How does a small protein hold on to a helical surface rich in acids and amides? Such groups are well served by water, so a binder has to offer them good polar partners while covering the few nonpolar patches between them. That is the problem at this site on a bacterial anaerobic ribonucleoside triphosphate reductase.

Target sequence: MTPHVMKRDGCKVPFKSERINEAILRAAKAAGVDDADYCATVAEVVSQQMQGRAQVDISEIQTAVENQLMSGPYKQLARAYIEYRHDRDSQREKRGRLNQEISRPG

Starting binder, a 69-residue minibinder: SEDEAERAVAQLLLELHQLIPQGAPRRRVRRAERRLRRELRRYSSPRIARVRAILERIMRRYWRAEAAQ

The predicted pose of the binder on its target:
Amino acid sequence: MTPHVMKRDGCKVPFKSERINEAILRAAKAAGVDDADYCATVAEVVSQQMQGRAQVDISEIQTAVENQLMSGPYKQLARAYIEYRHDRDSQREKRGRLNQEISRPG
Amino acid sequence: SEDEAERAVAQLLLELHQLIPQGAPRRRVRRAERRLRRELRRYSSPRIARVRAILERIMRRYWRAEAAQ
């Protein structure tokens, strides 16, 4: 099964559980959680939840990951993942405003 | 069906991640492992192969820790 993921910038990419795993592993590193097998497990569980979908928004995937991590044994991992998502949203917003001001003709 | 097997596999794998760190009795861990291996034999897919690899790593670490006590 290979649904497509709609990213925030409008790009479509093939769905891959490896990308989910990599994102969780980044948060695990930040949180000091040394359990790569749990991260891989969550990635597979979320991938199974998206099975049968032709297209999935990236936000749906991120929310599914957050929910799974919050129900799991590492609350600090869940927090780090949620904070990472929030920081990325904030950075995109700042970048957009900066580009708009730099690009304005007047 | 394959979808039912993959759902069962996901649930059993999550159960192992709960039982082991909680110190569940060895027989409960073995039962969950045995059920998971039964489901993994029924189908072949890239997801099943990835889950099998995760299971093998989890159980190797578990038995190594058990032997060290």

The binder meets the target with its first and third helices. All structures and binding changes here are computed by a structure prediction model, and none is measured. Each round makes one or two swaps in the reference, the best design so far.

## Round 1

What does L13F+R57P do, given that binder L13 rests on target T41 and binder R57 forms a salt bridge with target D37?

The pair is predicted to impair binding severely, leaving no reliable placement on the target. Proline may disrupt helix 3 and phenylalanine may crowd T41, but their effects cannot be separated.

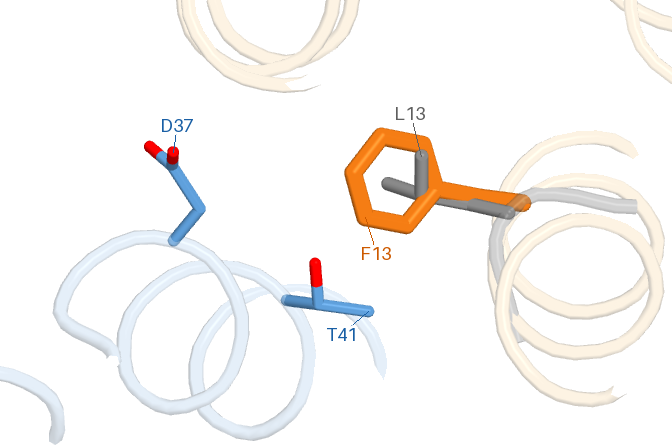
L13F overlaid on the earlier pose near D37 and T41, with the old side chain gray, the new one orange and target residues blue. The close-ups each come from a single predicted structure, whose polar contacts are dashed; some don't hold up in repeat predictions, and the text doesn't count them.

## Round 2

Binder R57 and R61 both pair with target D37, so what follows from R57V+R61Q?

The modelled interface deteriorates sharply, and the binder's position becomes uncertain. Removing both positive charges at once may leave this acidic patch poorly matched, though that does not show that each is needed.

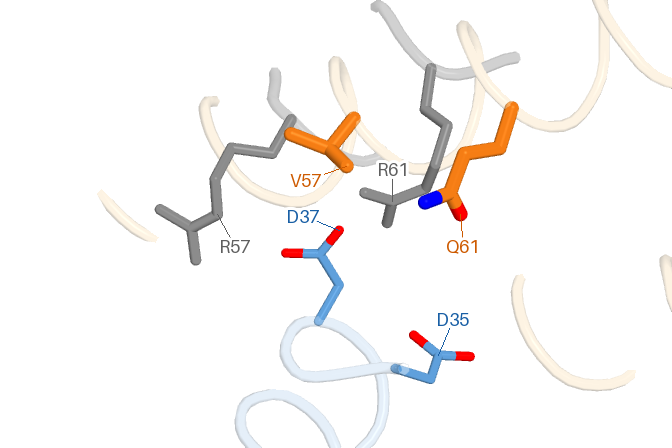
R57V+R61Q beside target D35 and D37.

## Round 3

How does V51Y+R61K fare, replacing the binder's valine against target E44 and an arginine paired with target D37?

Expected affinity falls steeply, with no convincing bound arrangement. Tyrosine may be too large for the valine's space, or lysine may keep the charge without reproducing arginine's hydrogen-bond geometry.

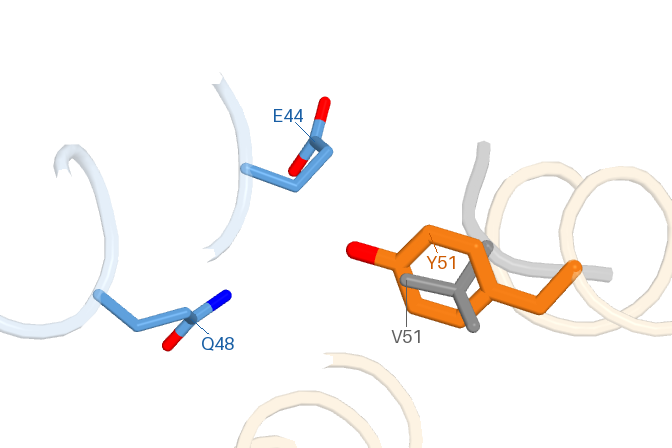
V51Y near target E44 and Q48.

## Round 4

Binder H17 touches target D37, Y38 and T41, hydrogen-bonding to the last, while R57 pairs with D37. What happens with H17R+R57K?

These swaps are predicted to impair binding greatly, and the model cannot settle on a complex. Both new residues complement an acid in charge, but a long arginine may fit badly where a compact ring sat.

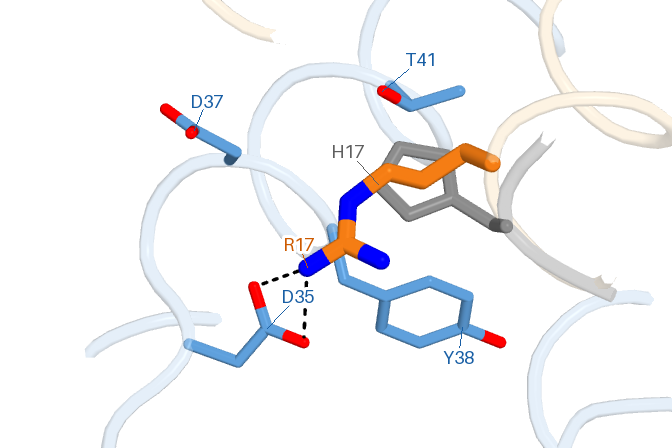
H17R among target D35, D37, Y38 and T41.

## Round 5

What comes of L13Q+R57H, which changes the binder's leucine on target T41 and its arginine on target D37?

Again the modelled interface deteriorates badly, with no dependable pose. Glutamine puts a polar amide where leucine could cover threonine's methyl group, a plausible cost, though the histidine may also contribute.

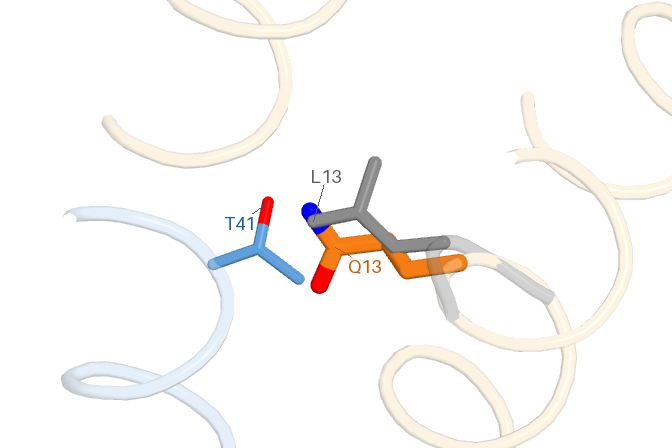
L13Q overlaid on the earlier pose beside target T41.

## Round 6

Binder I54 lies against target A40. What is the effect of I54N alone?

It is expected to reduce affinity drastically, and the binder no longer docks convincingly. Alanine offers only a methyl group, so an amide here probably loses nonpolar packing without finding a hydrogen-bond partner.

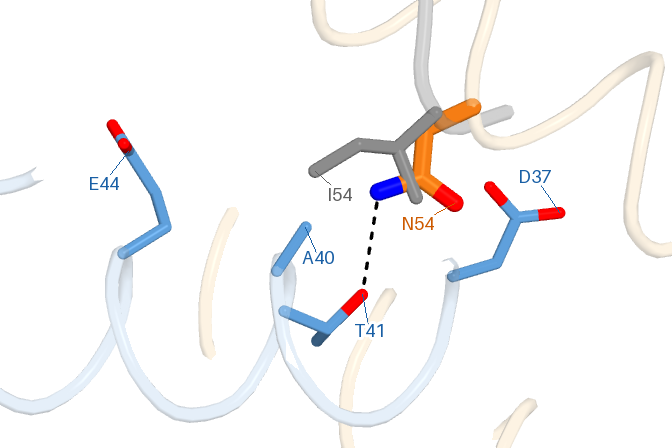
I54N with target D37, A40, T41 and E44.

## Round 7

Binder E6 hydrogen-bonds to target Q51, and binder R47 leans on target Q48. Where does E6N+R47S lead?

The pair is predicted to improve binding and becomes the reference. N6 lies against Q48, and the binder's new S47 hydrogen-bonds to E44 and Q48. Binder A10 meets target E44, P21 meets target P73, and H17 gains a hydrogen bond to target D35 while losing its packing on T41. Shorter polar side chains may let the helices seat better, though neither swap can take sole credit.

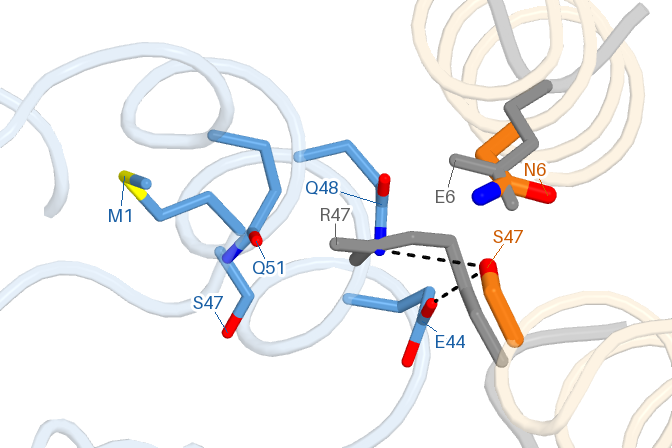
E6N+R47S near target M1, E44, Q48 and Q51.

## Round 8

With binder R7 against target Q48 and L13 against target T41, what does R7A+L13I bring?

Predicted binding weakens dramatically, and no trustworthy pose emerges. Alanine cannot reach as far as arginine, while isoleucine branches closer to the backbone than leucine and may fit less well at T41. This round cannot apportion the loss.

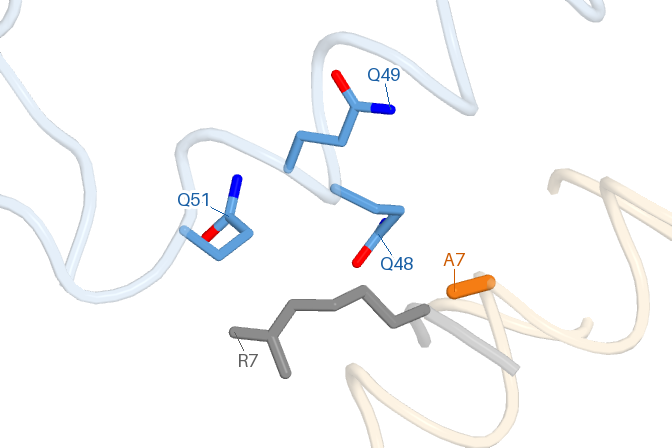
R7A beside target Q48, Q49 and Q51.

## Round 9

Binder P21 touches P73 in a target loop. How does P21H change things?

The modelled interface improves, and this swap is carried forward. H21 contacts both P73 and Y74, suggesting that its ring covers more of the loop. Elsewhere, binder H17 regains packing on target T41 and I54 reaches target D37, while H17 and R61 lose their polar links to target D35.

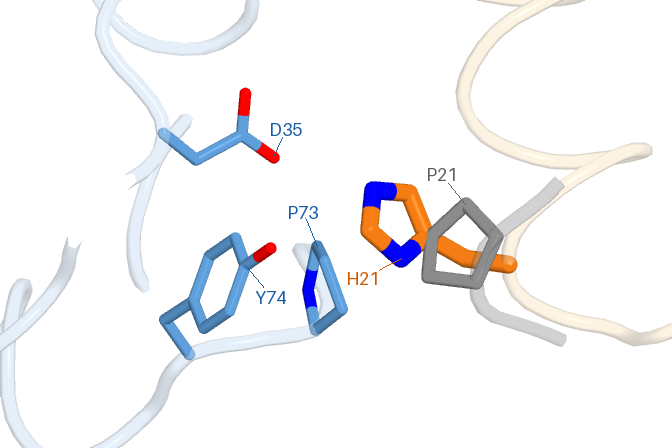
P21H near target D35, P73 and Y74.

## Round 10

What about L13M+R61H, at the binder's packing contact with target T41 and a salt bridge to target D37?

A large drop in affinity is expected. M13 still touches T41, and H61 hydrogen-bonds to D37, but the salt bridge is gone, as is the packing of binder R7 on target Q48 and A10 on target E44. A mostly neutral histidine may be a poor substitute for arginine, or flexible methionine may seat helix 1 differently.

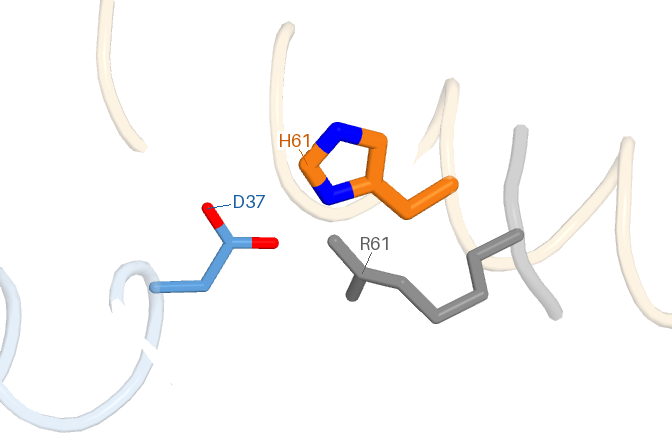
R61H beside target D37.

## Round 11

Binder Q11 only grazes target V45. What does Q11G do?

Predicted binding is essentially unchanged, and the reference stays. G11 is just as marginal to V45, so the side chain probably contributes little. Even glycine's tendency to loosen helices has no evident cost here.

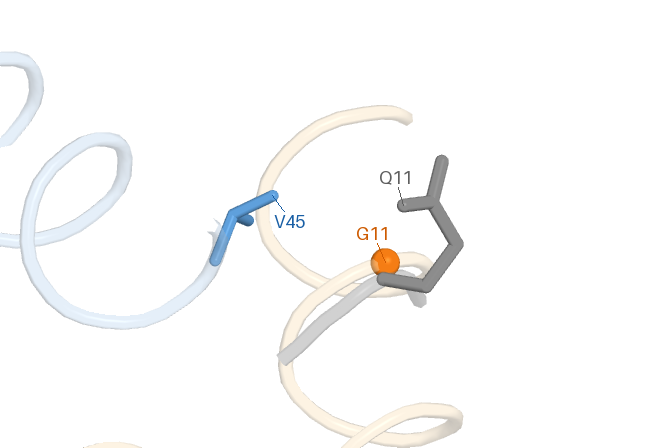
Q11G near target V45.

## Round 12

Binder R7 lies along target Q48 and hydrogen-bonds to its backbone. How does R7S compare?

Expected affinity holds about level, so the swap is not kept. S7 hardly reaches Q48, and binder H17 trades its contacts with target D37 and T41 for a hydrogen bond to D35. The arginine seems dispensable, which points toward L13I as the likelier problem in round 8.

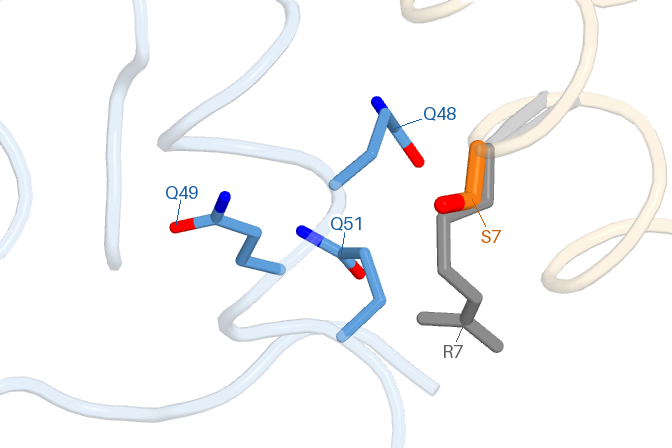
R7S with target Q48, Q49 and Q51.

## Round 13

Binder Y43 sits in a loop without lasting target contact, while R57 still pairs with target D37. What results from Y43A+R57N?

The combination is expected to enhance affinity and becomes the reference. A43 makes no steady contact either, and N57 only brushes D37. Hydrogen bonds appear from binder H17 to target D35, H21 to target Y74 and R50 to target S17, while H17 lets go of D37 and T41.

The R57 salt bridge is evidently optional in this setting. A small shift in seating may explain the gain, but the contacts do not reveal which swap causes it.

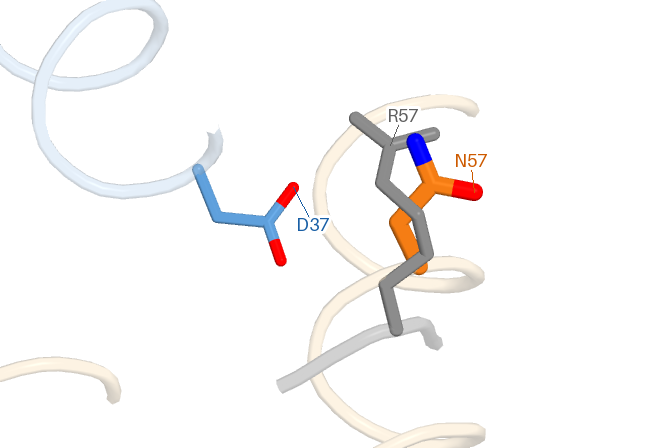
R57N beside target D37.

## Round 14

Binder R7 now rests on target Q48 and hydrogen-bonds to the backbone of Q48 and Q51. What does R7L make of this spot?

The modelled interface is about as good as before, and the reference is retained. L7 lies against Q48 and Q49, and binder L14 gains contact with target Y38, while the H21 hydrogen bond to Y74 and binder V51's contact with E44 lapse. As with serine, the position appears tolerant.

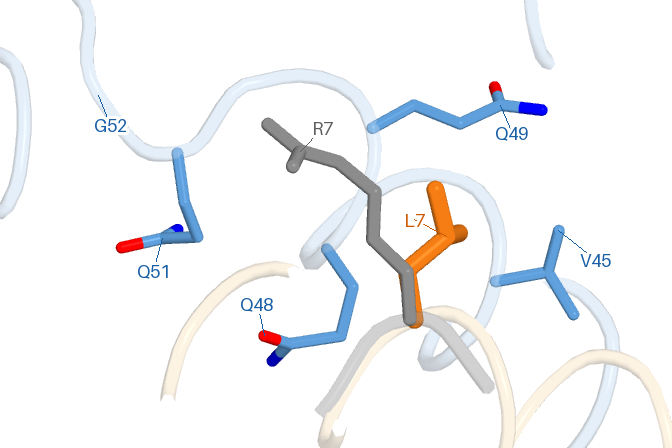
R7L among target V45, Q48, Q49, Q51 and G52.

## Round 15

Binder L13 covers target T41, and N57 sits at the fringe of target D37. What follows from L13A+N57M?

The swaps are predicted to impair binding heavily. A13 scarcely reaches T41, M57 settles on target A36 and D37, and binder H21 loses its hydrogen bond to Y74. Alanine may leave a gap that new contacts cannot offset, although nonpolar methionine beside an aspartate could also be costly.

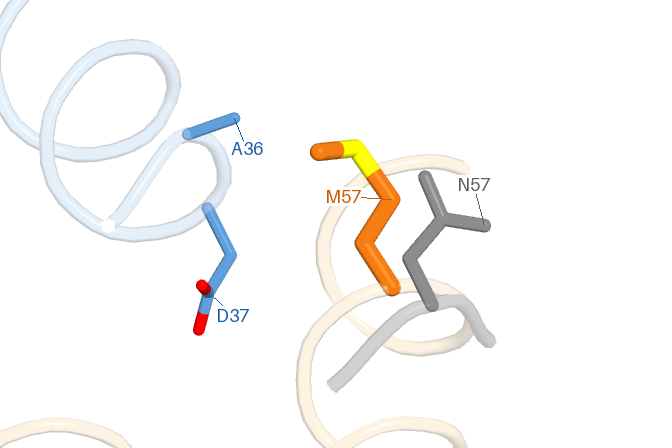
N57M near target A36 and D37.

## Round 16

Binder D3 skims target M1, Q51 and G52, and L13 lies on target T41. How does D3T+L13Y turn out?

Expected affinity plunges, and the model finds no credible placement. Since D3 makes so little contact, the bulky tyrosine is the stronger suspect, echoing phenylalanine in round 1, but it is not tested alone.

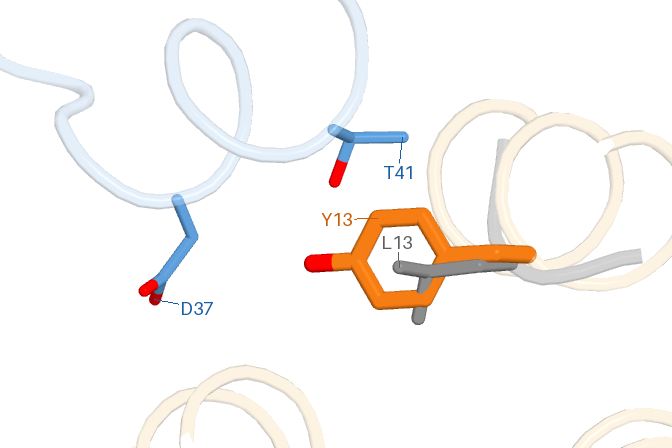
L13Y overlaid on the earlier pose near target D37 and T41.

## Round 17

Binder A10 sits against target E44 and V45, and binder S47 hydrogen-bonds to target E44 and Q48. What is the outcome of A10S+S47M?

The modelled interface deteriorates, and the reference stands. S10 keeps the same neighbours, but M47 merely rests on Q48, and binder V51 loses contact with E44. The missing hydrogen bonds are a likely cause, though a hydroxyl beside nonpolar V45 may also hurt.

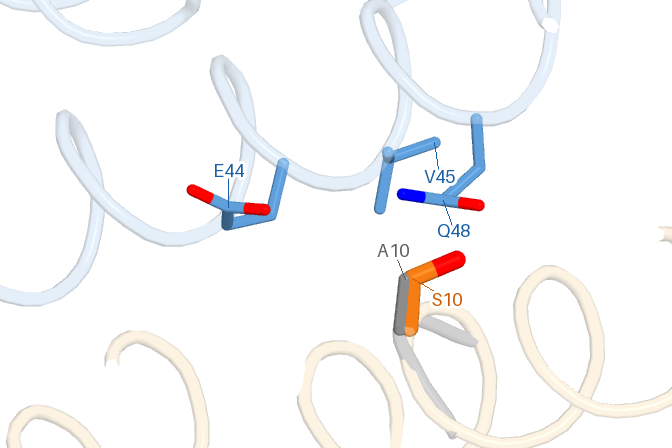
A10S with target E44, V45 and Q48.

## What the target asks of a binder

The best design comes from round 13 and carries E6N+P21H+Y43A+R47S+R57N. It is predicted to bind far better than the start, with a confidently modelled interface.

Final binder: SEDEANRAVAQLLLELHQLIHQGAPRRRVRRAERRLRRELRRASSPSIARVRAILENIMRRYWRAEAAQ

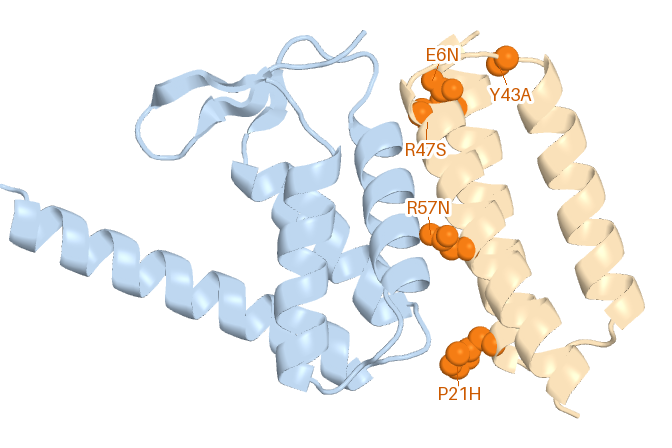
The whole final complex, with the target pale blue, the binder pale orange and side chains that differ from the start as orange spheres.

The predictions favor a nonpolar centre, with binder A10, L13 and L14 over target T41 and V45, and I54 on target A40. The clearest evidence is at 54, where a polar swap alone is very costly. Every variant replacing L13 also fares much worse, though always with a second swap.

Around that centre, they favor well-placed polar groups: histidine at binder 21 for the target's P73 and Y74, H17 toward target D35 and Y38, and a small hydrogen-bonding residue at binder 47 for target E44 and Q48. Binder R50 and R61 end up paired with target E44 and D35, while compact asparagines are accommodated at 6 and 57. Binder positions 7 and 11 tolerate the single swaps tried.

The changes to avoid, on these predictions, are polarity at binder 54 and, more tentatively, reshaping L13, adding bulk at 17 or 51, or giving up arginine at 61.